# Side-chain replacements in a minibinder against a DNA alkylation repair enzyme

The starting design is an 88-residue helical minibinder that lays its fifth helix across a largely helical surface of the target, a DNA alkylation repair enzyme.

Target sequence: MEPEAEIIRAQLFALRDEAYRIFHSALMPTVPPETVIGVRVPALRRLAKQLAGTAQAEVFLQALPHGYYEENNLHAFLIELIRDYDRALAETEAFLPYINNWATCDCFCPKAFAKHKKELLVPIRRWLDSGDAYTVRYGMEMLMRYYLDDAFRPEYLEWVADVRSTEYYINMMRAWYFATALAKQPDAALPWLTEERLDLWTHNKAIQKAVESRRIPPGMKQLLRGLRSRS

Starting design: MLTEKEFQELFFKYLEQGDMEALTHLFQQAEEQGFNVDDLLEKFFYKLVQDPERLKKVPFPALDEILHKVFMTILTEEGAKILKKYVN

Predicted complex (target, then binder):
């Protein structure tokens, strides 16, 4: 391991919160508990800001695969600070295969993507078709973050619905996407539920998540509860 | 009308049963009664993490959903921003 990466690992261990480590590691079965240091996200983001643009950070970004969960999260947060779109995309695509859990996936969003929504659809399409669980989940996350407001098109609902998987964390993101779409694009999303166009599990899970949302009016929550299906 | 203590007792009961539909309904009922659901979830979460024997009884899918919500809405500033973008 390069000396720069060893120094960064030592910095992460100095930030360890043992109570946080025990609790958080128990809830990520896809992450070996011994690889969890126990660093809270705000501390990781502060460290990323200190390291951004340094030669030490450049060595660290080349040190894939990392040995620890928080090294992967730090890696993601360093990518978030890259301003150049082409570089941020290249680093994201190099990193995605090493994401092995929902927390790393869901907390990771390069700032450079926000100004490039037209261009970003091409890699999103590729990620949805990748066959890698967290890469597929990440593609749906990007659709949820950037393509449910003024950049929304109804065909994106079809893109997410067409993701076929037995992977629990893919299907949870599919359900979360539709719940968010019910809040933000109800006219386009509601027919998917009234016409029963989703598989049973996703249909009922999306309703559950939508009724949990403070953004959905009480009348719509009542309608959605009546749309739950048993078969 | 349920008290906060009664909500807490039902929260742990349904969580240990893995009954996510009951939990969703419970928090909806609390919101309709005027409770701040995020405050309730935070209180119940910290009691959960202080009780390892109860934590072991919770089925993984139910725990996963609660942790995801807490992590994304309460434990991270960035998670809260992501969820708020649903309006924008």
């Amino acid at each position: 391991m390069e000396p720069e990466a060893e120094i960064i690992r030592a910095q992460l261990f100095a930030l360890r919160d043992e109570a946080y480590r025990i609790f958080h590691s128990a809830l990520m079965p896809t992450v070996p508990p011994e690889t969890v240091i126990g660093v809270r996200v705000p501390a990781l983001r502060r460290l990323a800001k200190q390291l951004a643009g340094t030669a030490q950070a450049e060595v660290f970004l080349q040190a894939l695969p990392h040995g620890y969960y928080e090294e992967n999260n730090l890696h993601a947060f360093l990518i978030e600070l890259i301003r150049d779109y082409d570089r941020a995309l290249a680093e994201t695509e190099a990193f995605l295969p090493y994401i092995n859990n929902w927390a790393t996936c869901d907390c990771f969003c390069p700032k450079a993507f926000a100004k490039h929504k037209k261009e970003l659809l091409v890699p999103i399409r590729r990620w949805l078709d990748s066959g890698d669980a967290y890469t597929v989940r990440y593609g749906m996350e990007m659709l949820m973050r950037y393509y449910l407001d003024d950049a929304f098109r109804p065909e994106y609902l079809e893109w997410v619905a067409d993701v076929r998987s037995t992977e629990y964390y893919i299907n949870m993101m599919r359900a979360w996407y539709f719940a968010t779409a019910l809040a933000k694009q109800p006219d386009a999303a509601l027919p998917w539920l009234t016409e029963e166009r989703l598989d049973l599990w996703t249909h009922n899970k999306a309703i559950q998540k939508a009724v949990e949302s403070r953004r959905i009016p009480p009348g719509m929550k009542q309608l959605l509860r009546g749309l739950r299906s048993r078969s | 009308m349920l008290t906060e203590k009664e909500f807490q007792e039902l929260f742990f009961k349904y969580l240990e049963q893995g009954d996510m539909e009951a939990l969703t309904h419970l928090f909806q009922q609390a919101e309709e009664q005027g409770f701040n659901v995020d405050d309730l979830l935070e209180k119940f979460f910290y009691k959960l993490v202080q009780d390892p024997e109860r934590l072991k009884k919770v089925p993984f899918p139910a725990l996963d959903e609660i942790l995801h919500k807490v992590f994304m809405t309460i434990l991270t500033e960035e998670g809260a921003k992501i969820l708020k973008k649903y309006v924008n």

Binder helix 5 runs past target F23, L27, W102, Y169 and W176, with helices 3, 4 and 6 adding contacts around it. Helix 2 faces a charged patch that includes target E212, R225 and R228. All structures and outcomes here are computed, not measured.

Each mutant is built on and compared with the reference, the best design up to that point. Residues belong to the binder unless labelled as the target's.

## E21->I

Swap in E21->I and the binder is predicted to bind much like the reference, which stays. On helix 2, isoleucine trades a salt bridge with target R228 for packing against target Q208, which M20 also reaches. The new packing may offset the lost bridge and the polar contacts that Q28 and D38 give up.

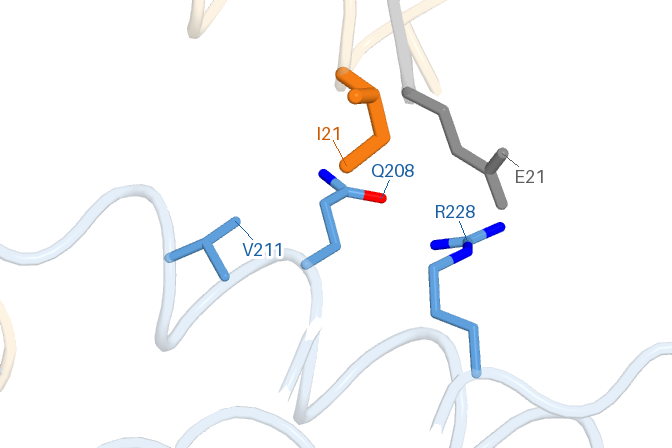
E21->I near target Q208, V211 and R228, with the old side chain gray, the new one orange and target residues blue. Here and below, any dashes link polar atoms that lie close in one sampled model; the text goes by what most predictions agree on, which may be fewer bonds.

## E65->F

Binding is modelled for E65->F, and the result is a large loss. On helix 5, E65 forms salt bridges with target K205 and K209, hydrogen-bonds to target Q208 and rests against target M172. The mutant cannot be placed reliably, plausibly because a nonpolar ring satisfies none of those polar partners. E65 is retained.

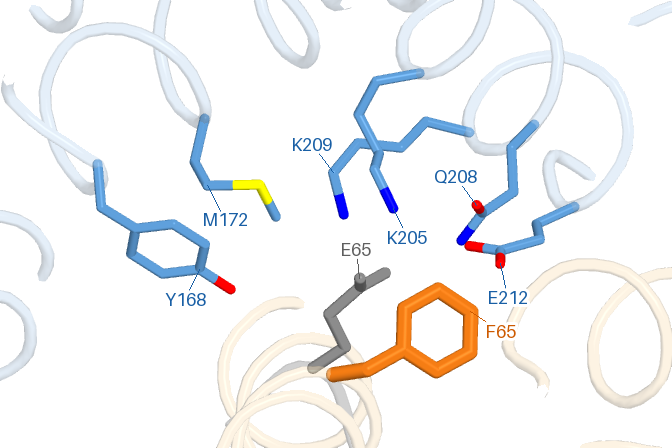
E65->F laid onto the earlier pose, near target M172, K205, Q208 and K209.

## V87->E

Mutant V87->E has its predicted binding preserved, and the reference stands. Valine in the terminal loop only grazes target R215, and glutamate finds no lasting partner, so little is exchanged here.

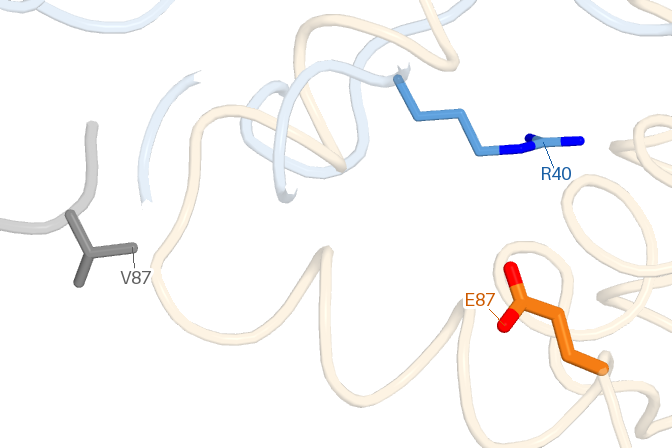
V87->E near target R40, with the old binder laid onto the new pose.

## V87->F

Within the binder, V87->F decreases predicted affinity and is dropped. Valine's marginal contact with target R215 hardly explains the loss, and the mutant's placement is uncertain. Since glutamate is tolerated, the aromatic bulk may be the difficulty.

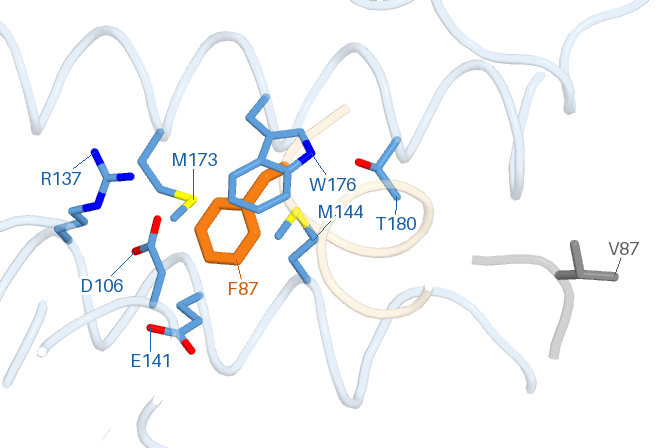
V87->F laid onto the earlier pose, near target R137, M144, M173 and W176.

## K84->D and V87->S

Together, K84->D and V87->S are expected to leave the binder about as able to bind, so neither is kept. The backbone hydrogen bond from K84 on helix 6 to target R215 disappears, and neither new residue engages the target consistently. That contact appears dispensable.

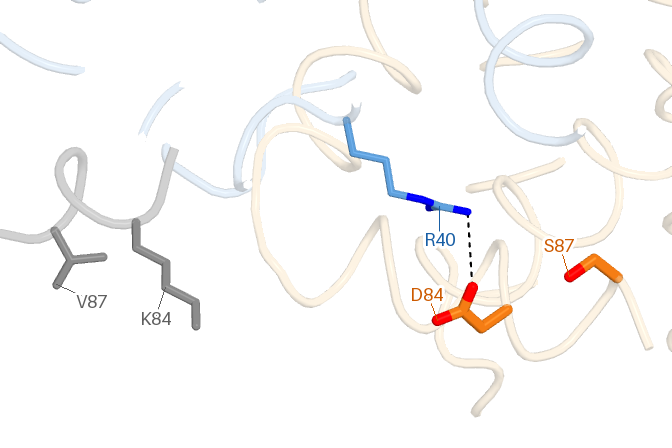
K84->D and V87->S near target R40, with the old binder laid onto the new pose.

## E65->K and N88->S

With E65->K and N88->S, predicted recognition of the target is far poorer, and both are discarded. No dependable pose emerges. Terminal N88 has no stable contact to lose, whereas lysine at 65 would face target K205 and K209 with like charge. Charge reversal is the likelier cause, consistent with E65->F, although it is not isolated.

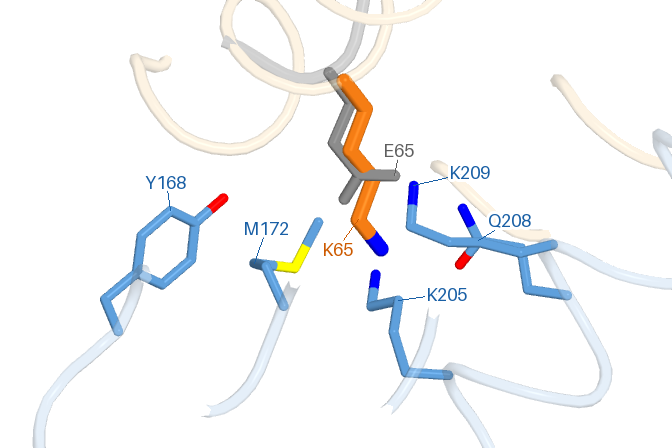
E65->K laid onto the earlier pose, near target K205, Q208 and K209.

## L67->G

Swap in L67->G and the design becomes a far stronger predicted binder, and the new reference. Leucine on helix 5 lies against target F23, L27 and W102, while glycine only brushes the last two. The binder shifts, bringing Y46 onto target F23, V49 onto target A26 and F60 onto target T30. Glycine usually costs helix stability, but here removing a side chain seems to let the surrounding surface settle better.

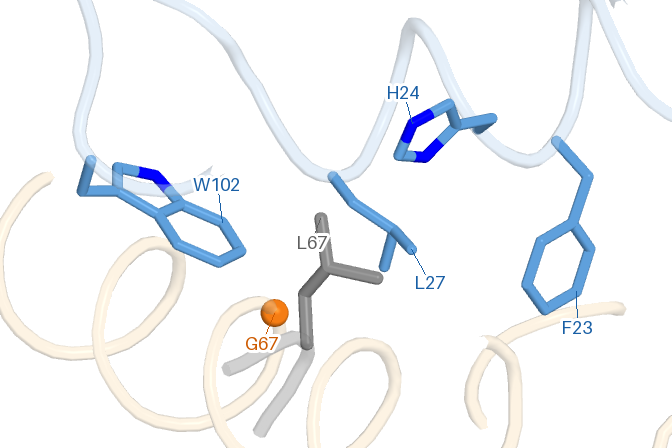
L67->G beside target F23, H24, L27 and W102.

## E31->D and L63->M

Modelled binding for E31->D with L63->M is on a par with the reference, which is retained. On helix 2, the shorter aspartate loses a salt bridge to target R214. On helix 5, methionine exchanges leucine's packing against target P29 for light contact with target A26, L27 and P29. Neither original side chain appears essential.

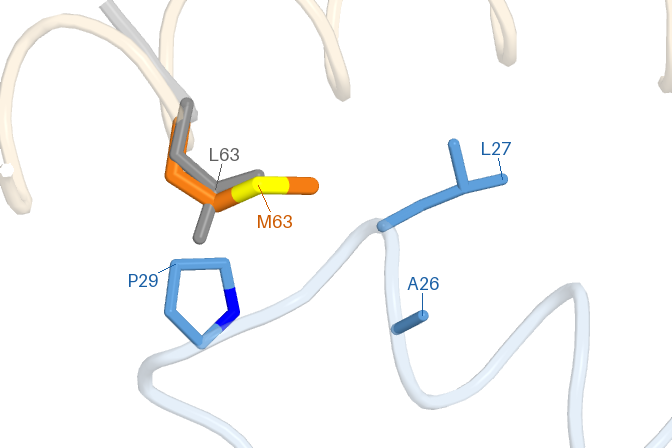
L63->M beside target A26, L27 and P29.

## E21->D and M72->V

The mutant carrying E21->D and M72->V shows diminished predicted binding and is set aside. Aspartate keeps the salt bridge to target R228, but valine loses methionine's contact with target D106. Valine's short reach and modest helix propensity may suit helix 5 poorly, though the two effects are not separated.

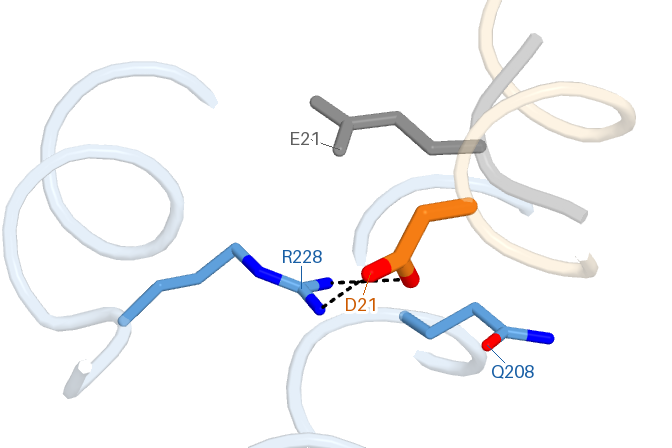
E21->D beside target Q208 and R228.

## P61->S

Within helix 5, P61->S does not appreciably alter predicted affinity and is not adopted. Both residues lie against target Y168. Elsewhere, new salt bridges to target K209 and R225 may balance lost contacts with target T30 and Y169.

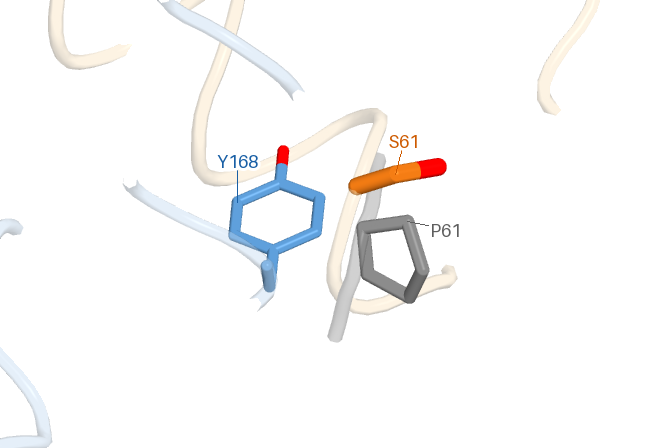
P61->S beside target Y168.

## D38->N

D38->N is expected to leave the binder about as able to bind, and the reference holds. The helix 3 aspartate now only skims target R214 and asparagine has no regular partner, so the charge seems to contribute little.

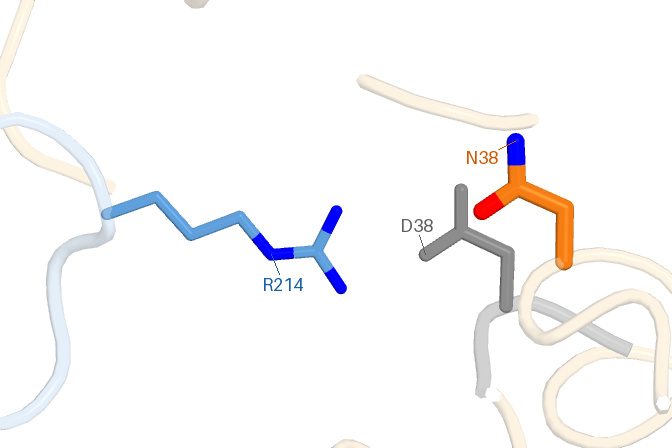
D38->N near target R214.

## E21->N and Q28->N

With E21->N and Q28->N, computed recognition of the target is improved, and both join the reference. On helix 2, position 21 trades its salt bridge with target R228 for faint contact with target Q208 and R228. N28 keeps glutamine's hydrogen bond to the backbone of target V211. These contacts do not explain the gain, and neither replacement can be credited alone.

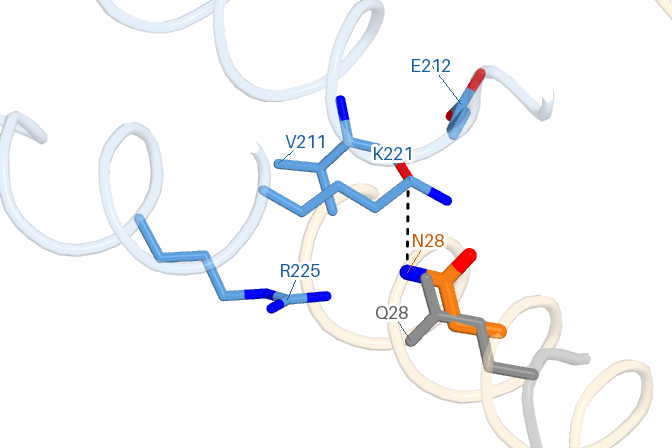
Q28->N near target V211, E212, K221 and R225.

## H25->E

Swap in H25->E and predicted binding is stronger, making this mutant the reference. Histidine on helix 2 has no persistent partner, whereas glutamate forms salt bridges with target R225 and R228. Matching these arginines with an acid probably drives the gain. K69 also pairs with target E212, which loses its hydrogen bond from T24.

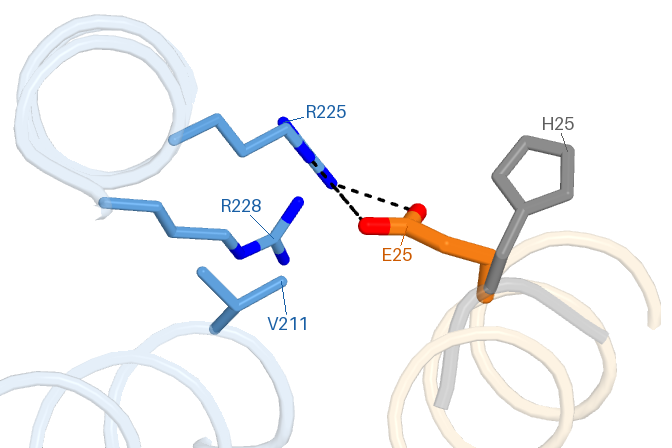
H25->E near target V211, R225 and R228.

## H68->L

Binding is computed for H68->L, and the result is a large loss, so H68 stays. This helix 5 histidine sits against target W102 and W176 while hydrogen-bonding to target D106. The mutant has no trustworthy pose. Leucine offers neither a flat ring nor a polar group, which suggests that hydrophobicity alone is insufficient here.

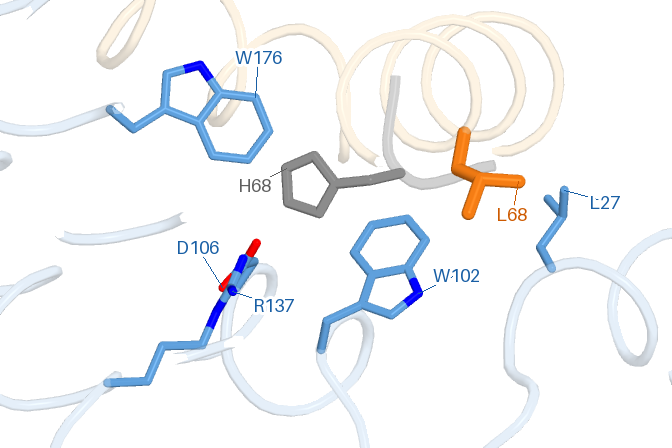
H68->L laid onto the earlier pose, near target W102, D106 and W176.

## E78->T

Mutant E78->T preserves predicted binding and is not carried forward. On helix 6, contact with target R45 gives way to a glancing one with target P42. New backbone hydrogen bonds from G79 and A80 to target R40 may compensate.

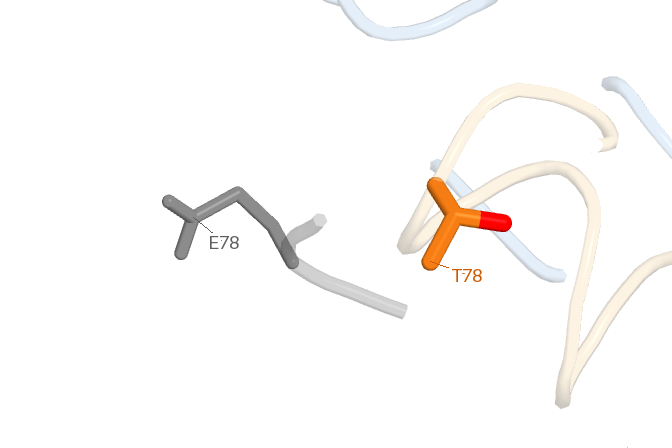
E78->T with the old binder laid onto the new pose and no target residue close enough to draw.

## E42->I

Within the binder, E42->I increases predicted affinity and enters the reference. Glutamate on helix 3 makes no sustained contact, and isoleucine only just reaches target F23. Elsewhere, M72 meets target W176 and L75 meets target V41 and C107, while F60 and D64 lose contacts with target Y168. A nonpolar residue may suit this aromatic neighbourhood better, but the benefit could be indirect.

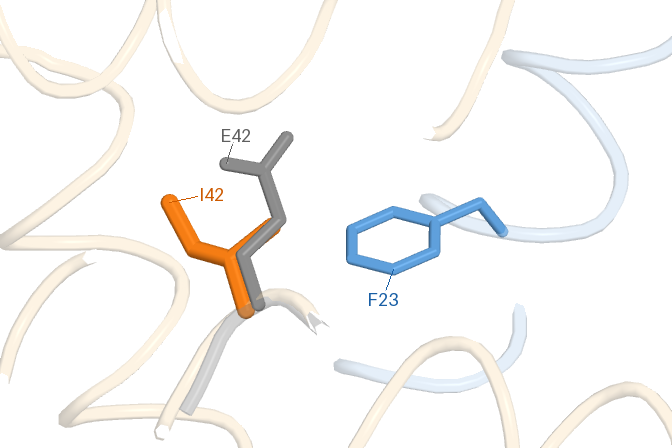
E42->I beside target F23.

## The design with E21->N, H25->E, Q28->N, E42->I and L67->G

This combination ranks best overall. Its predicted binding is far better than that of the start, and its interface is modelled with confidence.

Final design: MLTEKEFQELFFKYLEQGDMNALTELFNQAEEQGFNVDDLLIKFFYKLVQDPERLKKVPFPALDEIGHKVFMTILTEEGAKILKKYVN

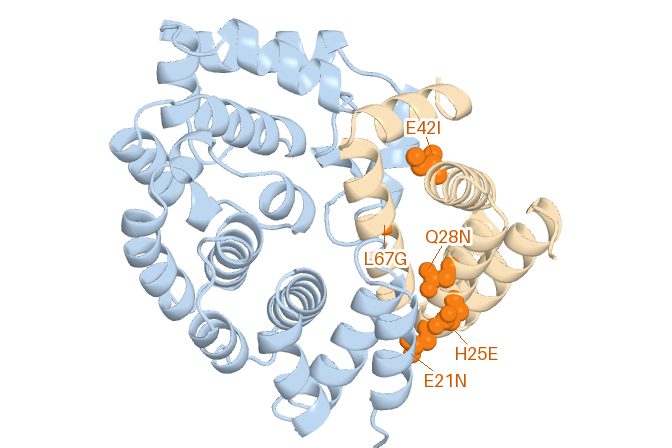
The final complex, with the target pale blue, the binder pale orange and side chains that differ from the start as orange spheres.

## What this target wants from a binder

The predictions favor an interface centred on helix 5, with glutamate at 65 facing target K205 and histidine at 68 meeting target W102, W176 and D106. Nonpolar side chains surround them: F60, V70, F71, M72 and L75 cover the target along this stretch, while F45, Y46 and V49 cover target F23 and A26. Most of these are supported by modelled contacts alone.

At 67, glycine is strongly preferred to leucine, and at 42, isoleucine is preferred to glutamate. Helix 2 is favored with an acid at 25 facing target R225 and R228, and with asparagines at 21 and 28 as a pair. Positions 31, 38, 61, 63, 78 and 84 tolerate the replacements tried.

The predictions argue against phenylalanine at 65 or 87 and leucine at 68. Lysine at 65 and valine at 72 also look unfavorable, although each appears only alongside another replacement.